Nanobody design against a Mycolicibacter tail assembly chaperone

Target sequence: MSDDVTVDRPEFGNYPAGTEVFSAKFDAEDFLDPEFNDGREYPDGAIISIKRGKPIPQAWIIRHAGMDYDLRLKLYLKIFADDDALMAIFDLNDEAYKEFFDAWDEDGGVTPGKSPRSTKPSKRKKRR

Starting nanobody: QVQLQESGGGLVQPGGSLRLSCAASGDILSNYVVGWYRQAPGHQRELVAVKKNGRPGKYTESVKGRFTISRDNARKMVYLQMNSLKPEDTAVYYCNAERRYYTGPLSDDTDYWGQGTQVTVSS

A model of the two together, with the target as the first chain:
């Protein structure tokens, strides 16, 4: 017999066998309205998986110090997430997005307040 | 190894009230979405209420305004206050906890159910 109340959530994020992943269950309400998601809908919610995080190496931060914040964040996230997972992550509403990354940072041992996602630079890195 | 135990069910007259309680073992409530489901004879189990930590409860339409889900993380309790009960609310009520975040390659158990408590609204 099939499970009576089990939600069969589509899964996002595919990784080689043995990869340590961090997974989150989302419901339909956790996603932005389809007009903000290029028409994508999540009526059954989703399971989104990304690789388990790590503290960002200082050398990596220094190497990318002059990069625009949003571009650097996307580059960083591509180390841990395939394209399908990133698409689904960026389809989350603001509350679900923040909760997901707070939990991911905690799982990965990132010191609170030192995550690149916890403080966004507010000025241009280089002025002309 | 998470266990959930419901209590508070019983026989009540239409228009009456009951409060269901669900005691959880372990420290599962902060990382879990908790909920109440019910199953009447001859029917599939249906969602009644669900509660994410820090968010308002959400309810199936037939119970809105009559039922209130709450949780007490310090006491590891989930509650369902049921007011203005109707005969159609007669069912076995199940407490549920579903893990929001998890690690591991696959199918760790992320979904836990109690044994159920009977609620009967009848003459």
């Amino acid at each position: 017999m099939s499970d009576d109340v089990t939600v069969d959530r589509p899964e996002f994020g595919n990784y080689p066998a043995g990869t340590e992943v961090f997974s989150a269950k989302f419901d339909a309400e956790d996603f932005l309205d389809p007009e903000f998601n290029d028409g994508r809908e999540y009526p059954d919610g989703a399971i989104i998986s990304i690789k388990r995080g790590k503290p960002i190496p200082q050398a990596w931060i220094i190497r990318h110090a002059g990069m625009d914040y949003d571009l650097r964040l996307k580059l960083y996230l591509k180390i841990f997430a395939d394209d399908d997972a990133l698409m689904a992550i960026f389809d989350l509403n603001d509350e679900a997005y923040k909760e997901f990354f707070d939990a991911w940072d905690e799982d990965g041992g990132v010191t609170p307040g030192k995550s690149p996602r916890s403080t966004k630079p507010s000025k241009r890195k280089k002025r002309r | 190894q998470v266990q959930l135990q419901e209590s508070g069910g019983g026989l009540v007259q239409p228009g009456g009230s009951l409060r269901l309680s669900c005691a959880a073992s372990g420290d599962i409530l902060s990382n879990y979405v908790v909920g109440w489901y019910r199953q009447a004879p001859g029917h599939q189990r249906e969602l009644v209420a669900v509660k994410k930590n820090g968010r308002p409860g959400k309810y199936t339409e037939s119970v809105k305004g009559r039922f209130t889900i709450s949780r007490d993380n310090a006491r590891k309790m989930v509650y369902l206050q049921m007011n203005s009960l109707k005969p159609e609310d007669t069912a076995v009520y199940y407490c549920n906890a579903e893990r929001r975040y998890y690690t591991g390659p696959l199918s760790d158990d992320t979904d836990y159910w109690g044994q159920g408590t009977q609620v009967t609204v009848s003459s």

The site combines an exposed target strand (V21 to F26), acidic target residues D27, E29 and D30, and a target helix bearing E95, E99, F100 and A103. The binder's CDR3 pairs with the strand, setting Y101 between strand and helix, while its CDR2 residues K52, R55 and K58 meet the acids. Numbering is sequential along each chain, and residues are the binder's unless assigned to the target. All structures and binding effects are computed estimates that experiments would have to confirm.

1. Taken together, R99L+T103S+D108E appears to disfavor predicted binding. In CDR3, S103 trades threonine's contact with target F22 for a hydrogen bond to target D107, while L99 and E108 contribute little directly. The pose shifts, separating Y101 from target F100 and the framework from target V5. No single mutation can be blamed.

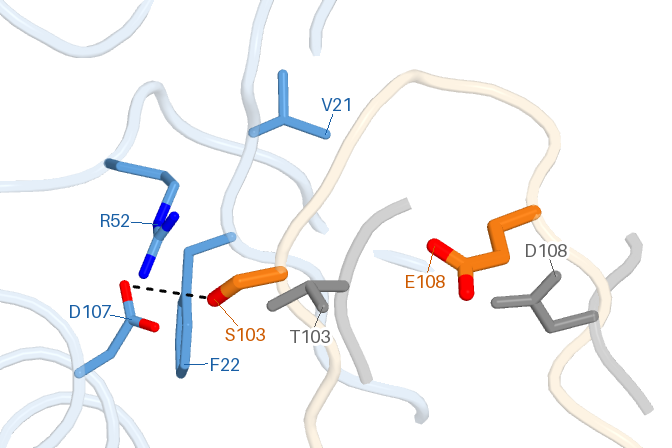
T103S and D108E near target F22, R52 and D107, with old side chains gray, new ones orange and target residues blue. Each close-up shows one of several predicted models, with close polar atoms joined by dashes; the text goes by what most predictions agree on, which may be fewer bonds.

2. R55I+Y101D is predicted to weaken binding greatly. No reliable pose emerges. The pair removes R55's salt bridges to target E95 and E99 and replaces the ring lying against target F22, A24, F100 and A103 with a charge. Either change could be costly.

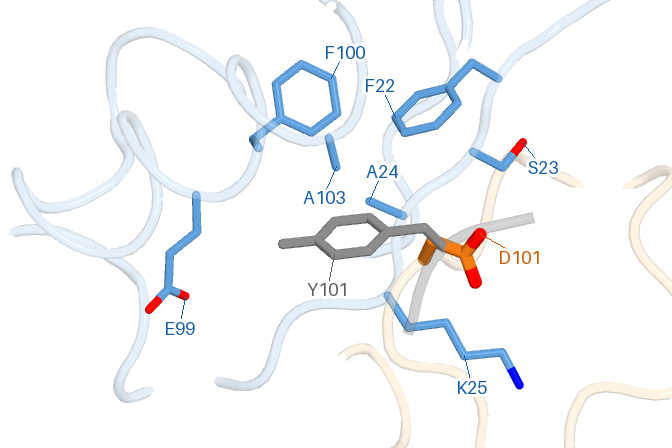
Y101D laid onto the earlier pose, near target F22, A24, F100 and A103.

3. With Y101G in place, the binder is expected to fall far below the parent sequence. The complex again cannot be modelled confidently. Glycine leaves nothing to fill the space between strand and helix, and may also loosen the loop.

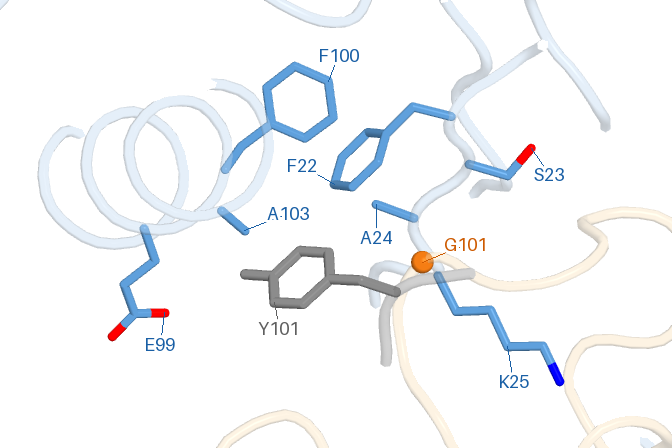
Y101G laid onto the earlier pose, near target F22, A24, F100 and A103.

4. If the binder acquires Y101L+G104M, the complex is predicted to be much less stable. Its pose is uncertain. Leucine is greasy but differently shaped, and methionine adds bulk where G104's backbone bonds to target V21. Their effects cannot be separated.

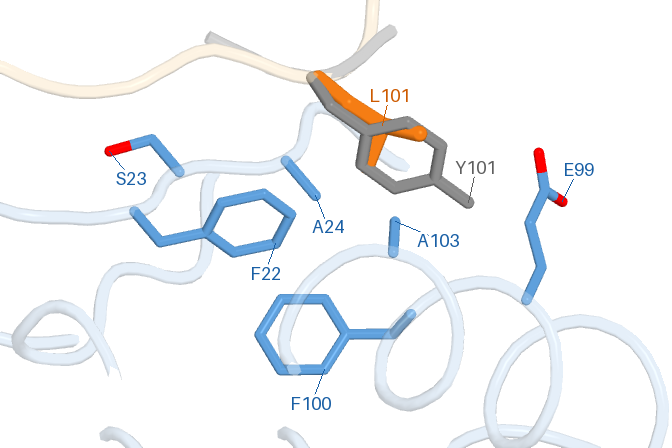
Y101L near target F22, A24, F100 and A103.

5. Taken on its own, I28S appears binding-neutral in the model. Neither side chain at this CDR1 position holds a contact with the target. T110 settles closer against target K25, without evident benefit.

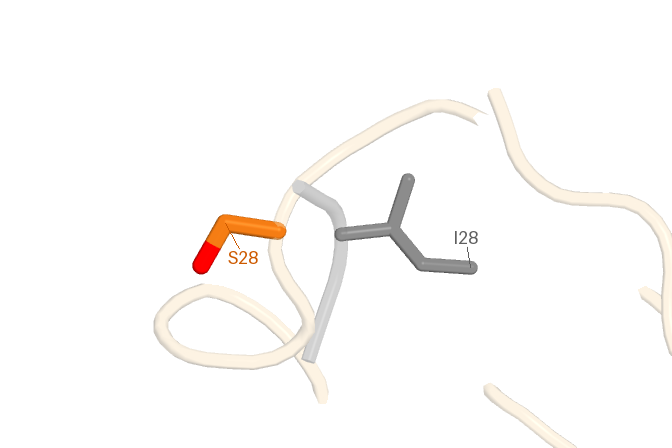
I28S, with no target residue close enough to draw.

6. Y102G+T110N has little predicted effect on binding. G102 keeps the backbone hydrogen bond to target S23 but gives up the ring's contacts with target S23 and K25, and N110 loses threonine's hydrogen bond to that lysine. R100 switches its salt bridge from target E99 to D27. Both original side chains seem dispensable, though rearrangement may mask a cost.

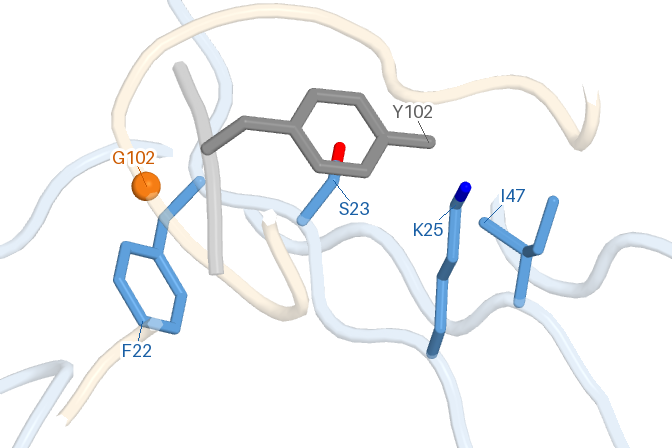
Y102G near target S23 and K25.

7. With V33A+T103S+L106I in place, the binder is predicted to outbind the parent sequence. I106 reaches target I47, a hydrophobic contact that leucine did not hold. S103 exchanges contacts with target F22 and R52 for a hydrogen bond to target D107, and A33 in CDR1 stays off the interface. R100 pairs with target D27, and Y101 hydrogen-bonds to target E99. Credit cannot be divided, and all three mutations carry forward.

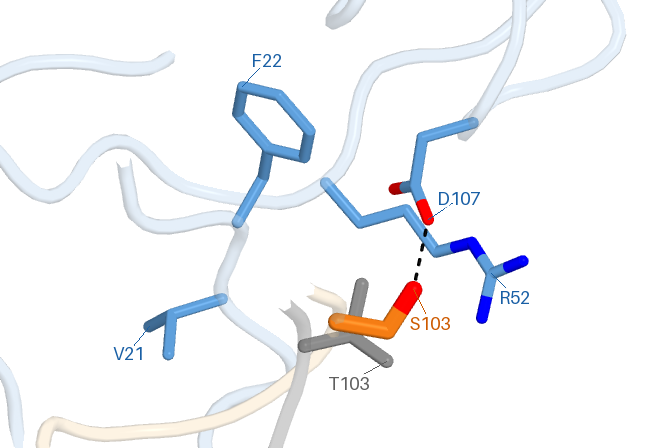
T103S near target F22, R52 and D107.

8. Assuming the binder acquires G104S, the modelled complex is about as stable as before. Serine keeps the backbone pairing with target V21 and adds a hydrogen bond to that residue's backbone. The bonds from position 104 to target S23 and from Y101 to target E99 disappear, so the exchange may simply balance.

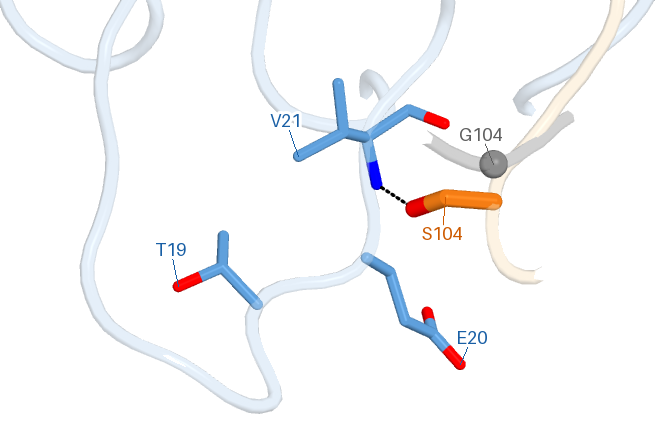
G104S beside target T19, E20 and V21.

9. As a pair, R55Y+R100D strongly disfavors predicted binding. No dependable pose is found. R55 paired with target E95 and E99, and R100 with target D27. Removing both positive charges and adding a negative one probably suits this acidic surface poorly.

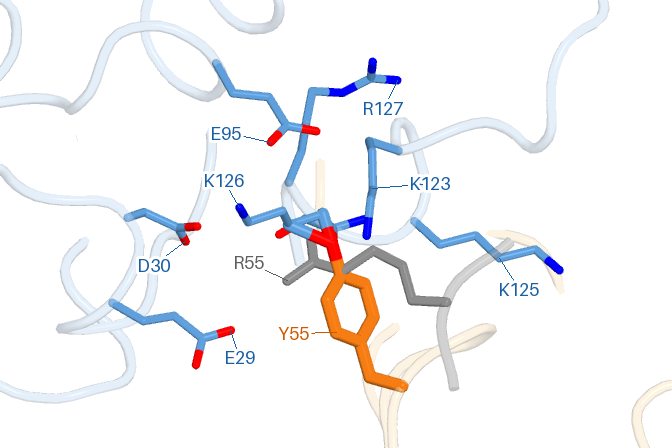
R55Y near target E29, D30 and E95.

10. R99L+Y102T is predicted to improve binding. L99, like arginine, only grazes target K25. T102 sheds the ring's contacts but keeps the backbone bond to target S23, and its branched side chain generally suits strand geometry. I106 now also meets target S23, and D108 replaces E98 as the salt-bridge partner of target R9. The gain may come from this reseating of CDR3. Both mutations join the parent sequence.

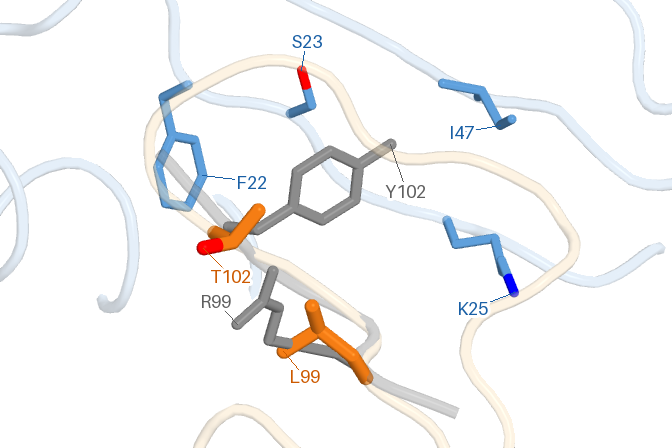
Y102T and R99L with target F22, S23, K25 and I47.

11. With Y101Q in place, the binder is expected to match the parent sequence. Glutamine still lies against target F22 and A24, though it loses target E99 and A103, and R55 regains a salt bridge to target E95. Set beside Y101G, this suggests that position 101 needs a side chain covering the strand, but not necessarily a ring.

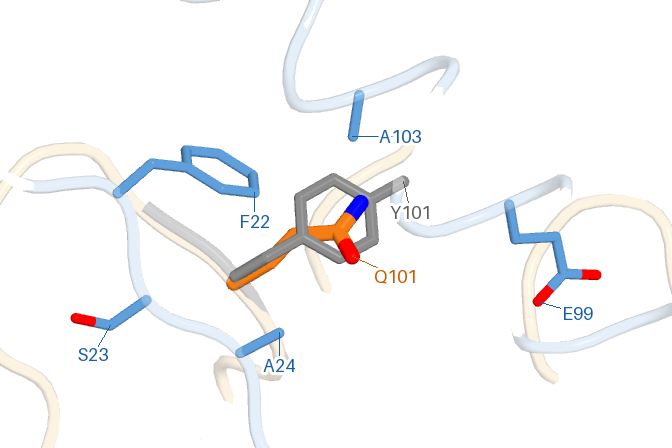
Y101Q near target F22, A24, E99 and A103.

12. Should the binder acquire I106P, the complex is predicted to be less stable. Proline retains contact with target S23 and I47 but loses target K25, and D108's salt bridge to target R9 breaks. Its constrained backbone may misplace the following stretch of loop.

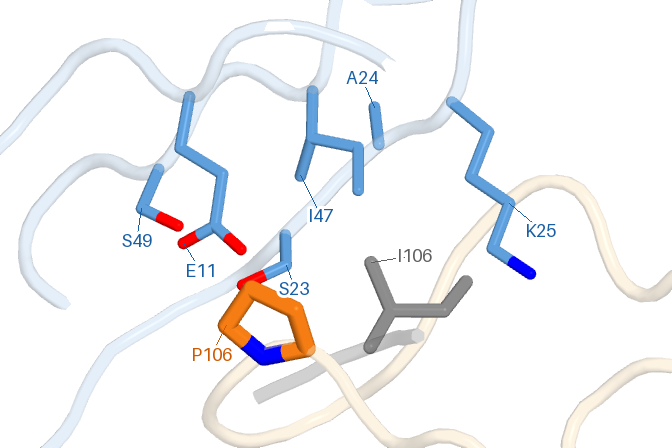
I106P near target S23, K25 and I47.

13. On its own, D108M appears to disfavor binding in the model. Aspartate held target R9 through a salt bridge and a hydrogen bond. Methionine instead lies across target S23, A24, K25 and I47, the pose shifts, and I106 loses target S23 and I47. The new side chain seems to compete for a patch already filled, while giving up a useful charge pair.

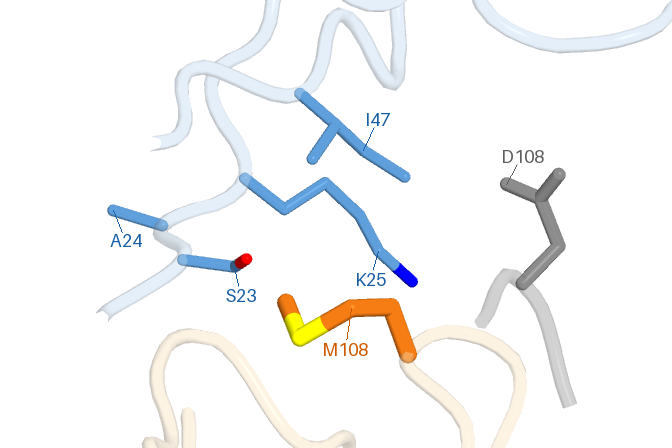
D108M near target S23, A24, K25 and I47, with the old binder laid onto the new pose.

14. I106M leaves predicted binding about unchanged. Methionine keeps isoleucine's contacts with target S23, K25 and I47 and adds target A24. The patch apparently accepts another hydrophobic shape without rewarding the extra reach.

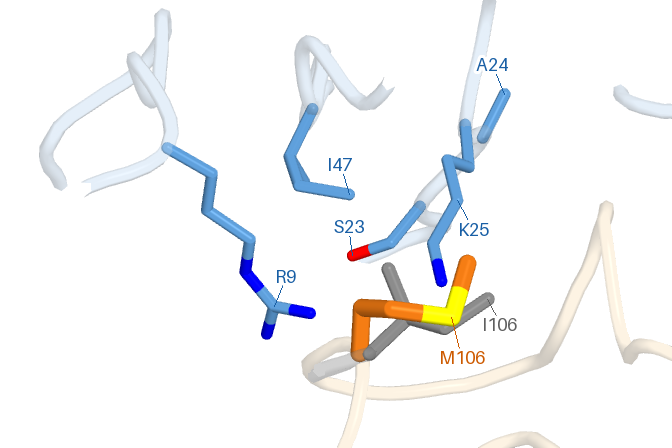
I106M near target S23, A24, K25 and I47.

15. With I28S in place, the binder is predicted to outbind the parent sequence. Position 28 still makes no lasting target contact. Y101 gains contact with target F26, while S103 loses its bond to target D107. The contacts do not clearly explain why this mutation helps now and was neutral in variant 5, so the effect may be indirect. It carries forward.

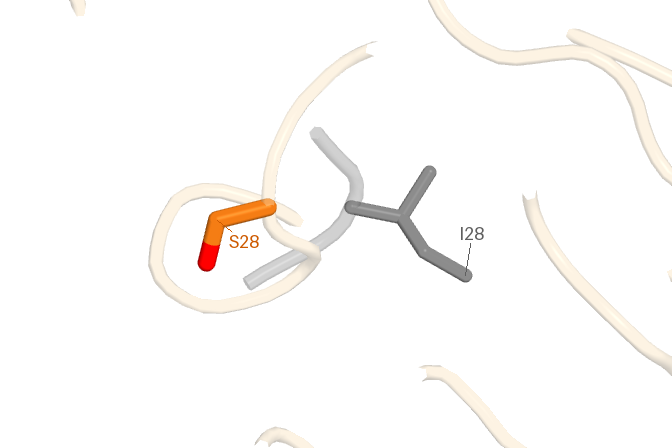
I28S, with no target residue near enough to show.

16. Assuming the binder acquires D109W, the modelled complex is far less stable. Aspartate only brushed target K25, whereas tryptophan covers target S23, A24 and K25. G104 loses its backbone bonds to target V21 and S23, and Y101 leaves target F26. The large ring probably gains its contacts by disturbing the strand pairing.

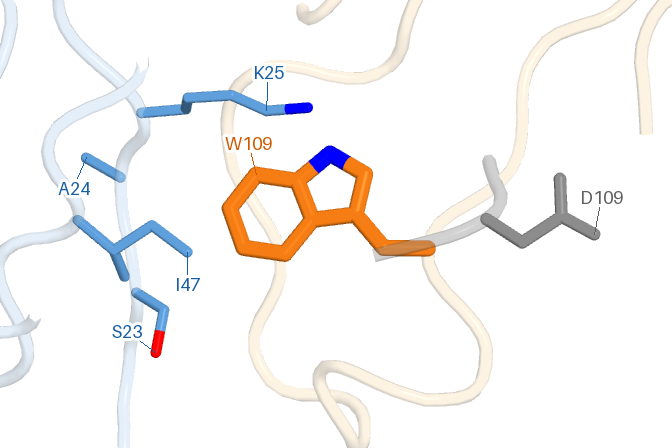
D109W near target S23, A24 and K25, with the old binder laid onto the new pose.

17. Together, Y101R+G104N strongly disfavors predicted binding. R101 keeps target F22 and A24 but loses target F26, E99 and A103. N104 loses glycine's backbone bonds and only skims target V21 and S23. Since Y101Q tolerated a similar retreat from the helix, the broken pairing is a plausible cause, though neither mutation is isolated.

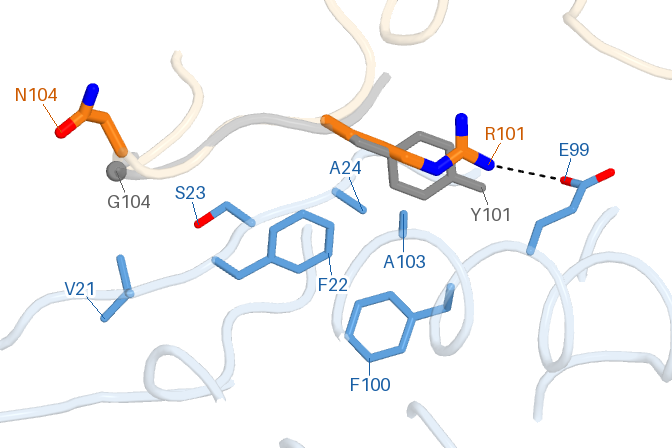
Y101R and G104N near target V21, F22, S23, A24 and E99.

The best design is variant 15, which carries I28S+V33A+R99L+Y102T+T103S+L106I. It has a confidently modelled interface and is predicted to bind far better than the starting nanobody.

Final sequence: QVQLQESGGGLVQPGGSLRLSCAASGDSLSNYAVGWYRQAPGHQRELVAVKKNGRPGKYTESVKGRFTISRDNARKMVYLQMNSLKPEDTAVYYCNAELRYTSGPISDDTDYWGQGTQVTVSS

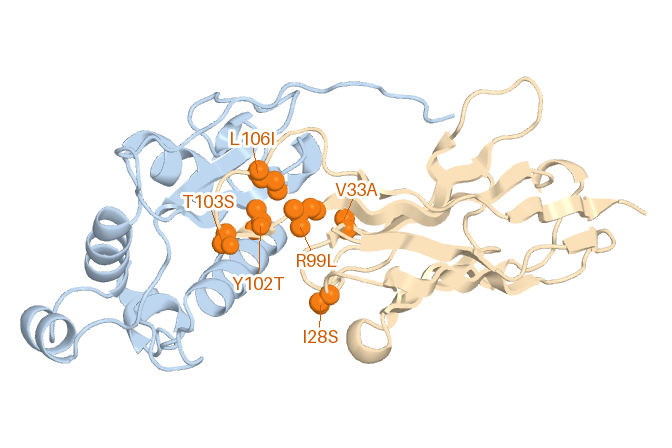
The final complex, with the target pale blue, the binder pale orange and side chains that differ from the start as orange spheres.

The predictions favor a CDR3 whose backbone pairs with the target strand: R100 with target K25, T102 with target S23, and G104 with target V21. Position 102 needs no ring, and position 104 accepts glycine or serine. Position 101 favors a substantial side chain over target F22 and A24, either tyrosine or, in the one background tried, glutamine. Position 106 suits isoleucine or methionine against target I47.

Around this core, the models favor complementary charges. K52, R55, K58 and R100 face target D27, E29, D30 and E99, while E98 meets target K25 and D108 meets target R9. They disfavor glycine at 101, proline at 106, methionine at 108 and tryptophan at 109. Larger residues at 104 and loss of the arginines at 55 and 100 also look risky, although these appear only in combinations. Added hydrophobic contact is not predicted to pay when it displaces the backbone pairing or the charge pair with target R9.